# A minibinder on the strands and loops of a MogA/MoaB protein

The surface this binder covers is a run of strands with neighbouring loops and helices, where nonpolar side chains lie among acidic ones. It belongs to a bacterial MogA/MoaB family molybdenum cofactor biosynthesis protein.

Target sequence: MNEPITFAIITCSDTRSMKEDTAGAALEQLIADNGWICLDHVVVRDERPLIGDAIVRACDELNADIVLTCGGSGLSLRDVTPDATQDVCDRNVPGIAEAMRAHSLAITPYAMLSRALCMQRGRHIVINLPGSEKAARENWDGVVAALPHAVKMMGGGGH

Starting binder, 63 residues folded into a short strand and two helices: QVVRRPVNLSPKQRRLVRQRLRRLERRYARLDAAPDANSRAGRRAKRRTRRLIAVARSLLRRN

Co-folded model of the target and the binder:
Amino acid sequence: MNEPITFAIITCSDTRSMKEDTAGAALEQLIADNGWICLDHVVVRDERPLIGDAIVRACDELNADIVLTCGGSGLSLRDVTPDATQDVCDRNVPGIAEAMRAHSLAITPYAMLSRALCMQRGRHIVINLPGSEKAARENWDGVVAALPHAVKMMGGGGH
Amino acid sequence: QVVRRPVNLSPKQRRLVRQRLRRLERRYARLDAAPDANSRAGRRAKRRTRRLIAVARSLLRRN
Repeated sequence: MNEPITFAIITCSDTRSMKEDTAGAALEQLIADNGWICLDHVVVRDERPLIGDAIVRACDELNADIVLTCGGSGLSLRDVTPDATQDVCDRNVPGIAEAMRAHSLAITPYAMLSRALCMQRGRHIVINLPGSEKAARENWDGVVAALPHAVKMMGGGGH
Repeated sequence: QVVRRPVNLSPKQRRLVRQRLRRLERRYARLDAAPDANSRAGRRAKRRTRRLIAVARSLLRRN
């Protein structure tokens, strides 16, 4: 019997309050629409150690299957989310990041400027999404179909 | 530092979280009744399960 996939959302922004986090709110709704559970949603500043700590908590304490970050994946020197992700994750999952970029490139050439990653921490998947609502939805659309199989594979099934 | 608001749960999601909570509570009971319940591994498994129970209860309280 399949349990619903569990998520945690980490919005990375120096400026946005939870009220202004339309990308995070959209992701909560998308999770609900798929019959999945969002365990937690926080907003943290664009500080590499804070983002890393939030990812570790979501994986190790909350035991979320999938951690979604929104924001901090661009070219600004304050955009450190992929770097924080690498600090605390074990293995790159390049195909998910490639699929997100390929999907987004069909919409805008500026998708090539994304530094977003997908990585594993143990049996948890961490996916960097953009900070705008429109871009977060578009990137989600590029990978959502693969998520049930990915979670199953991490548990030792699926192949 | 900046833990904001609890997740809003739809009625369907509340039911799913309640189902998850009941499964976790049963898992805890099984771990506690196991022959190795008081080993290092058994105690660790119980602590982890208790933490997950607390997360699920917190979600239901906030919604």

All structures and outcomes here are computed predictions about the interface, not measurements. Each step makes replacements in the parent sequence, the best binder so far, and is compared with it.

## The binder's strand and second helix

Binder Val2 grazes target Val42, Val43 and Val44, and Val3 grazes Val42. Do Val2Tyr and Val3Glu tighten binding or loosen it? They loosen it greatly in the prediction, and the parent stays. No reliable placement emerges, so we cannot separate the bulky ring from the new charge.

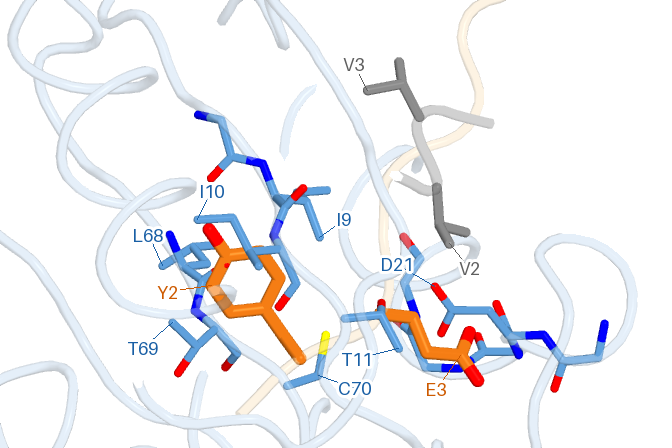
Val2Tyr and Val3Glu, laid onto the parent's pose near target Ile10, Asp21 and Leu68, with old side chains gray, new ones orange and target residues blue. In every panel, a dashed line is a polar contact in that particular model; the text goes by what most predictions agree on, which may be fewer bonds.

Binder Arg48 hydrogen-bonds to target Asn63, and Leu59 rests on target Leu39. Do Arg48Leu and Leu59Phe hurt? Yes, predicted binding suffers badly, and both are dropped. The pose is uncertain, but leucine cannot make that side-chain bond, and phenylalanine may be too large.

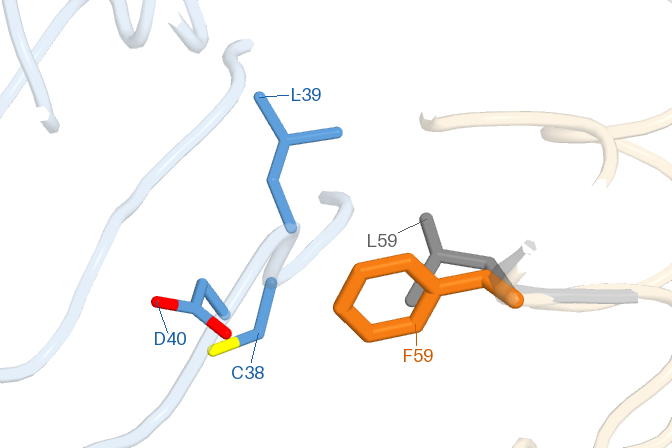
Leu59Phe, laid onto the parent's pose beside target Cys38, Leu39 and Asp40.

Binder Arg20 skims target Glu3, Thr6, Ile37 and Leu39, while Arg48 holds target Asn63. Do Arg20Lys and Arg48Glu impair binding? Yes, severely in the model, with no dependable pose. Both discarded pairs remove Arg48, which suggests, without proving, that it matters.

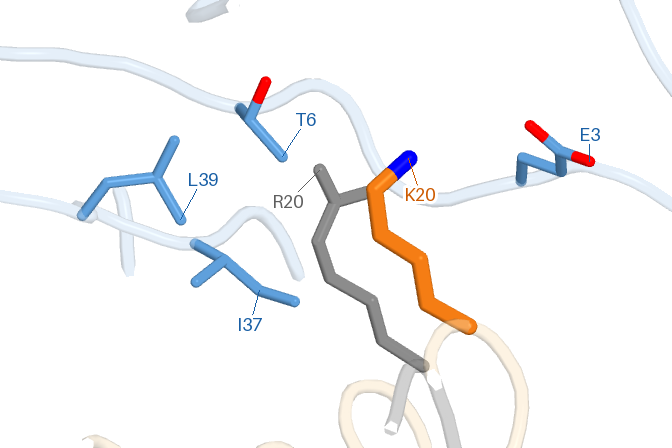
Arg20Lys with target Glu3, Thr6, Ile37 and Leu39.

Binder Arg5 lies against target Met18, and Leu59 against target Leu39. Is binding tighter or looser with Arg5Leu and Leu59Ile? Looser, the prediction says, so the parent stands. Leu5 keeps Met18, adds target His41 and Val43, and forms a backbone hydrogen bond with His41, while Ile59 still meets Leu39. These contacts do not explain the decline.

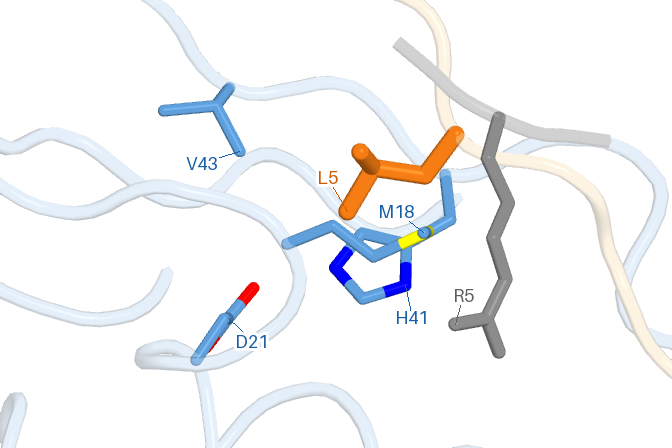
Arg5Leu with target Met18, Asp21, His41 and Val43.

Binder Val3 brushes target Val42, and Leu52 leans on target Asn63. Do Val3Ile and Leu52Ala do harm? No, they are predicted to be essentially neutral, and are not kept. Ile3 makes a backbone hydrogen bond with target Val43, while Ala52 only grazes target Glu61. Binder Arg20 and Val55 also settle onto target Thr6 and Leu39, respectively. Gains and losses may cancel.

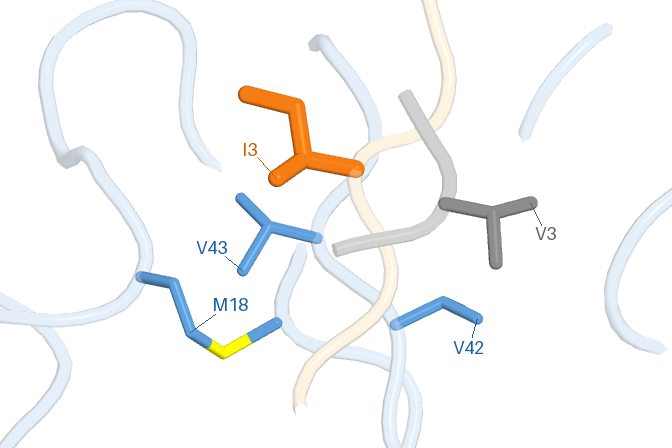
Val3Ile with target Met18, Val42 and Val43.

## The first helix and the patch around target Ile37

Binder Leu16 sits on target Pro4 and Ile37, and Arg51 on target Glu61. Do Leu16Met and Arg51Thr impair binding? Yes, computed binding is weaker, and we keep the parent. Met16 trades Ile37 for target Gly35, and Thr51 hardly reaches Glu61. Losing nonpolar contact with Ile37 is one plausible cost.

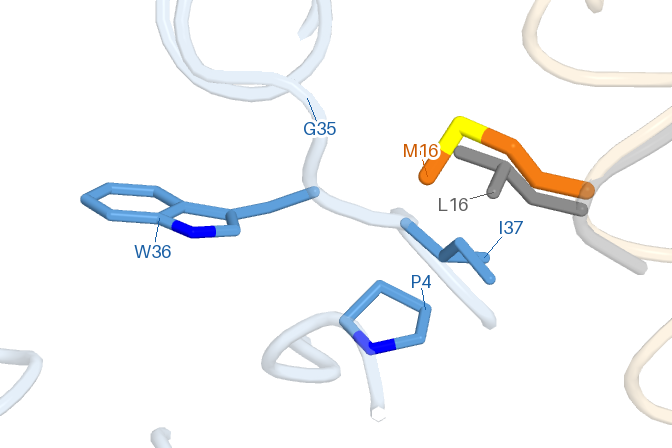
Leu16Met with target Pro4, Gly35, Trp36 and Ile37.

Binder Gln13 touches target Ala32 and hydrogen-bonds to the Trp36 backbone, while Val17 covers target Ile37. Do Gln13Glu and Val17Leu strengthen the hold or weaken it? The predicted hold is far weaker, with no settled pose, and the pair is dropped. Glutamate may be unwelcome beside a backbone carbonyl, or leucine may crowd Ile37.

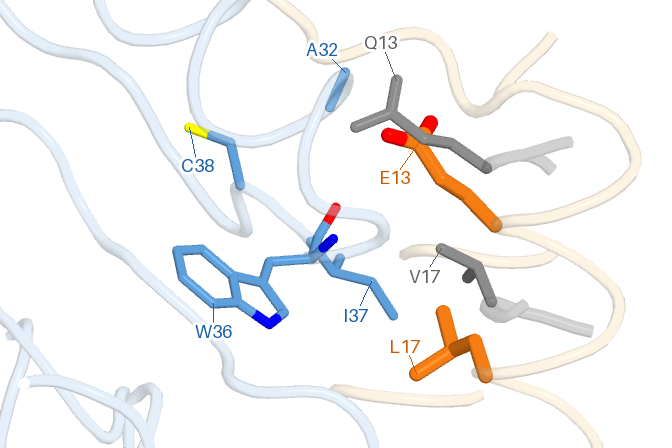
Gln13Glu and Val17Leu with target Ala32, Trp36, Ile37 and Cys38.

Binder Leu16 and Val17 share target Ile37, with Leu16 also on Pro4. Do Leu16Ile and Val17Asp hurt? Yes, modelled binding falls sharply, and neither is retained. We have no trustworthy pose, but pressing aspartate against a nonpolar side chain would strip it of water with little in return.

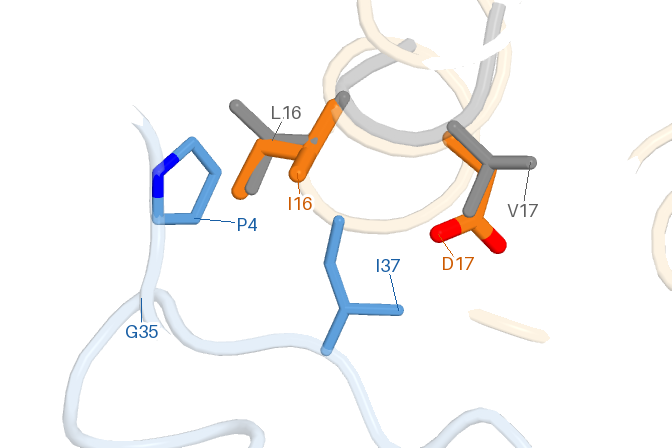
Leu16Ile and Val17Asp, laid onto the parent's pose beside target Pro4, Gly35 and Ile37.

Near Leu16 and its target partners Pro4 and Ile37, binder Arg23 forms a salt bridge with target Glu3. Do Leu16Phe and Arg23Ser impair binding? Yes, heavily in the prediction, so the parent remains. The placement is unresolved, though serine cannot supply the charge pairing and the ring may fit poorly.

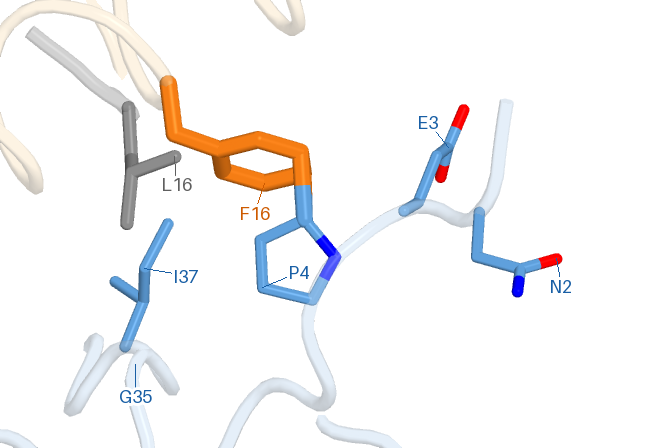
Leu16Phe with target Glu3, Pro4, Gly35 and Ile37.

## Around target Met18 and Asn63

Binder Val3 still just skims target Val42, and Leu52 meets target Asn63. Is binding tighter or looser with Val3Glu and Leu52Glu? Much tighter, by prediction, and this becomes the parent sequence.

Binder Glu3 lies along target Met18, hydrogen-bonds to its backbone, and pairs backbone to backbone with target Val43. Glu52 touches Asn63 and hydrogen-bonds to it. Binder Val55 shifts from target Leu62 to Leu39, and Arg51 eases off target Glu61. Each glutamate offers both a carbon stem for contact and a polar tip, so either could contribute. The earlier loss with Val3Glu now points toward its companion, Tyr2.

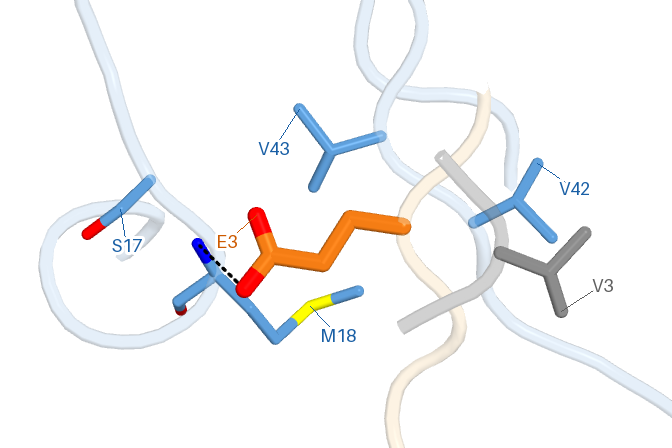
Val3Glu with target Ser17, Met18, Val42 and Val43.

Binder Arg5 now touches target Met18 and His41, bonds to the His41 backbone, and forms a salt bridge with target Glu28. Does Arg5Ile hurt? No, it is predicted to help, and is carried forward. Ile5 gives up the salt bridge, keeps the rest and adds target Val43. Its branched, nonpolar side chain probably suits both the strand and these neighbours. Leucine made the same contacts in a weaker design, but with another parent and alongside Leu59Ile.

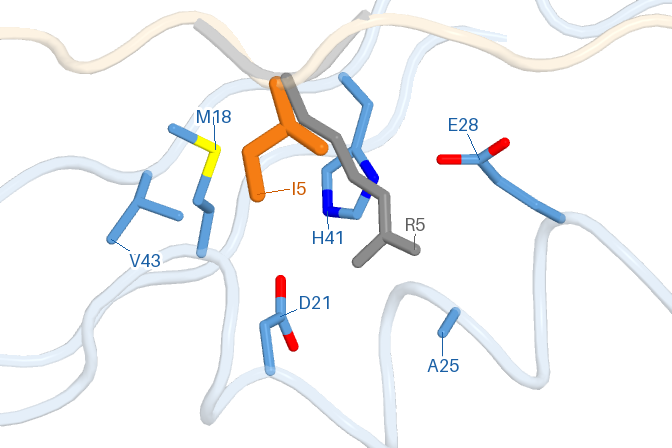
Arg5Ile with target Met18, Glu28, His41 and Val43.

## Across the helices, loops and strand

Binder Gln13 still engages target Ala32 and Trp36, and Val17 target Ile37. Do Gln13Trp and Val17Tyr impair binding? Yes, drastically in the model, and the parent stays. No credible pose is found, perhaps because two large rings leave the helix no room to approach.

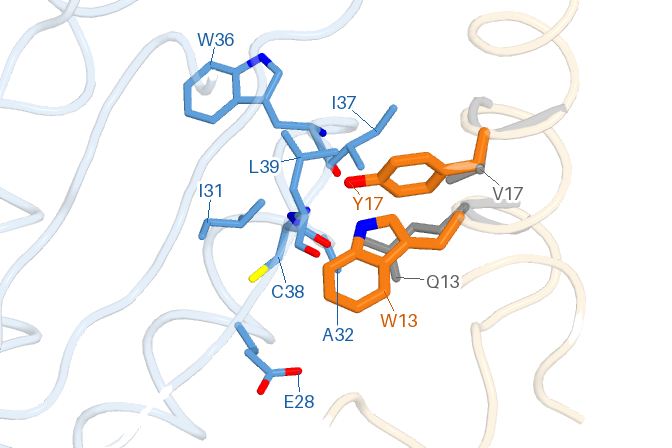
Gln13Trp and Val17Tyr, laid onto the parent's pose near target Ala32, Trp36 and Ile37.

Binder Gln1 rests on target Leu50, and Glu52 bonds to target Asn63. Do Gln1Glu and Glu52Leu tighten or loosen binding? Predicted binding is much looser, and both are discarded. Glu1 only brushes Leu50 and nearby residues, while Leu52 touches target Leu62 and Asn63 without the hydrogen bond. Binder Arg48 gains contact with Asn63 and a bond to the target's Asp60 backbone, and Leu16 leaves target Gly35. Either the lost bond at position 52 or the weaker contact at position 1 could be responsible.

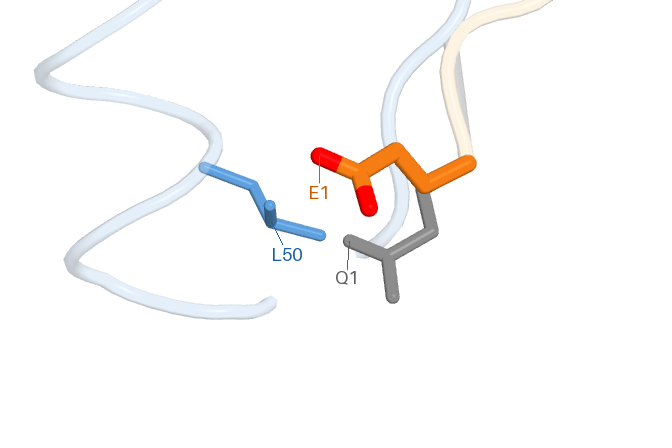
Gln1Glu with target Leu50.

Binder Val7 lies on target Cys38 and Asp40, while Arg51 skims target Asp60 and Glu61. Do Val7Ile and Arg51Glu do damage? No, the computed effect is about neutral, and the parent is unchanged. Ile7 adds target Leu39, and Glu51 stays at the fringe. Position 51 may be too loosely engaged for charge reversal to matter, or the two effects may offset.

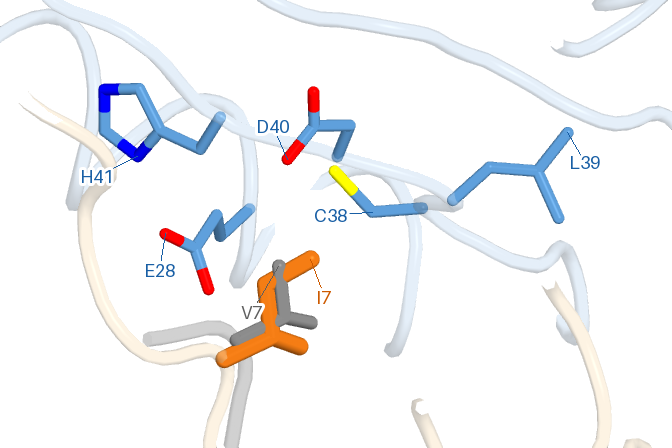
Val7Ile with target Cys38, Leu39 and Asp40.

Binder Arg20 rests on target Thr6, with Arg51 still near target Asp60 and Glu61. Do Arg20Tyr and Arg51Gln impair binding? Yes, the prediction is weaker, so neither stays. Tyr20 spreads over target Pro4, Thr6 and Ile37, Gln51 grazes Glu61, and binder Val55 regains target Leu62. However, binder Arg23 loses its salt bridge to target Glu3, which may outweigh the added contact.

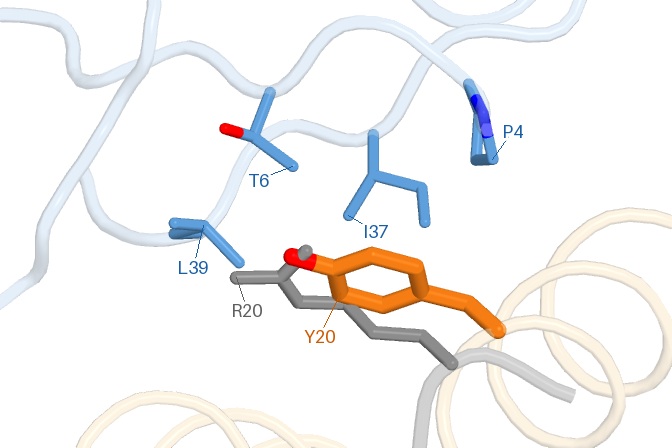
Arg20Tyr with target Pro4, Thr6, Ile37 and Leu39.

Binder Glu3 lies against target Met18 and pairs with the Val43 backbone. Does Glu3Ala bind more tightly or more loosely? Far more loosely in the model, so glutamate stays. Ala3 keeps the backbone bond but loses Met18. This single replacement shows that the side chain matters, probably through its reach to Met18.

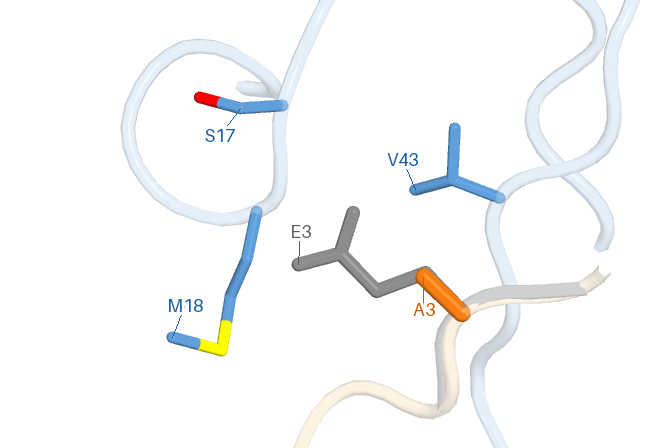
Glu3Ala with target Ser17, Met18 and Val43.

Binder Asn8 grazes target Glu28, and Gln13 touches target Ala32 and bonds to the Trp36 backbone. Do Asn8Lys and Gln13Thr hurt? No, they improve predicted binding, and both are kept. Lys8 still only skims Glu28, Thr13 makes slight contact without the bond, and binder Arg48 settles against target Asn63. Lysine may feel the acidic surface from a distance, but the contacts give no clear explanation.

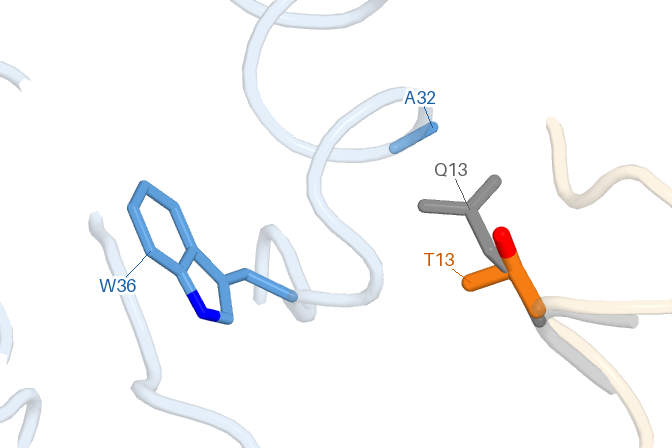
Gln13Thr with target Ala32 and Trp36.

## What this surface asks of a binder

The best design carries Val3Glu, Arg5Ile, Asn8Lys, Gln13Thr and Leu52Glu. It is predicted to bind far better than the start, with a confidently modelled interface.

Its sequence: QVERIPVKLSPKTRRLVRQRLRRLERRYARLDAAPDANSRAGRRAKRRTRREIAVARSLLRRN

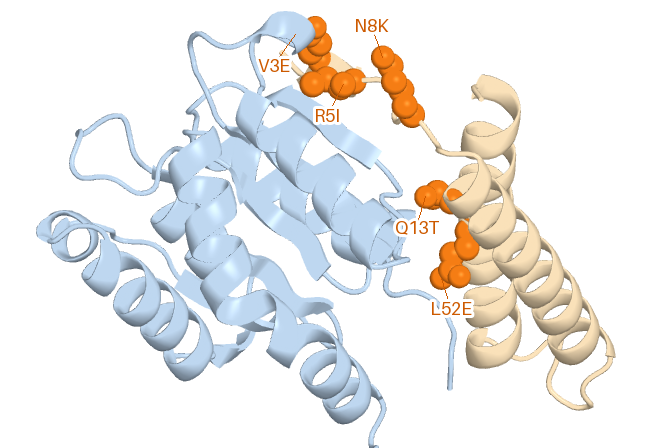
The whole complex, with the target pale blue, the binder pale orange and side chains that differ from the start as orange spheres.

The predictions favor a binder strand paired with the backbone of target His41 and Val43. Glutamate at binder position 3 and isoleucine at 5, both against target Met18, have the clearest support. Around them, binder Gln1 meets target Leu50, Val2 covers Val42 and Val44, Arg4 forms a salt bridge with Asp40 despite nearby Arg57, and Val7 rests on Cys38 and Asp40.

For the helices, the evidence comes from paired replacements and is less certain. It favors moderately sized nonpolar side chains, with binder Leu16 and Val17 on target Ile37, and Val55 and Leu59 on target Leu39. It also favors binder Arg20 at target Thr6, Arg23 opposite target Glu3, and hydrogen-bonding Arg48 and Glu52 at target Asn63. Lysine at binder position 8 and threonine at 13 are favored together.

The predictions argue against shortening binder position 3 to alanine and, more tentatively, against aromatic rings at 2, 13, 16, 17, 20 and 59, acids at 1, 13, 17 and 48, and losing the salt bridge from Arg23.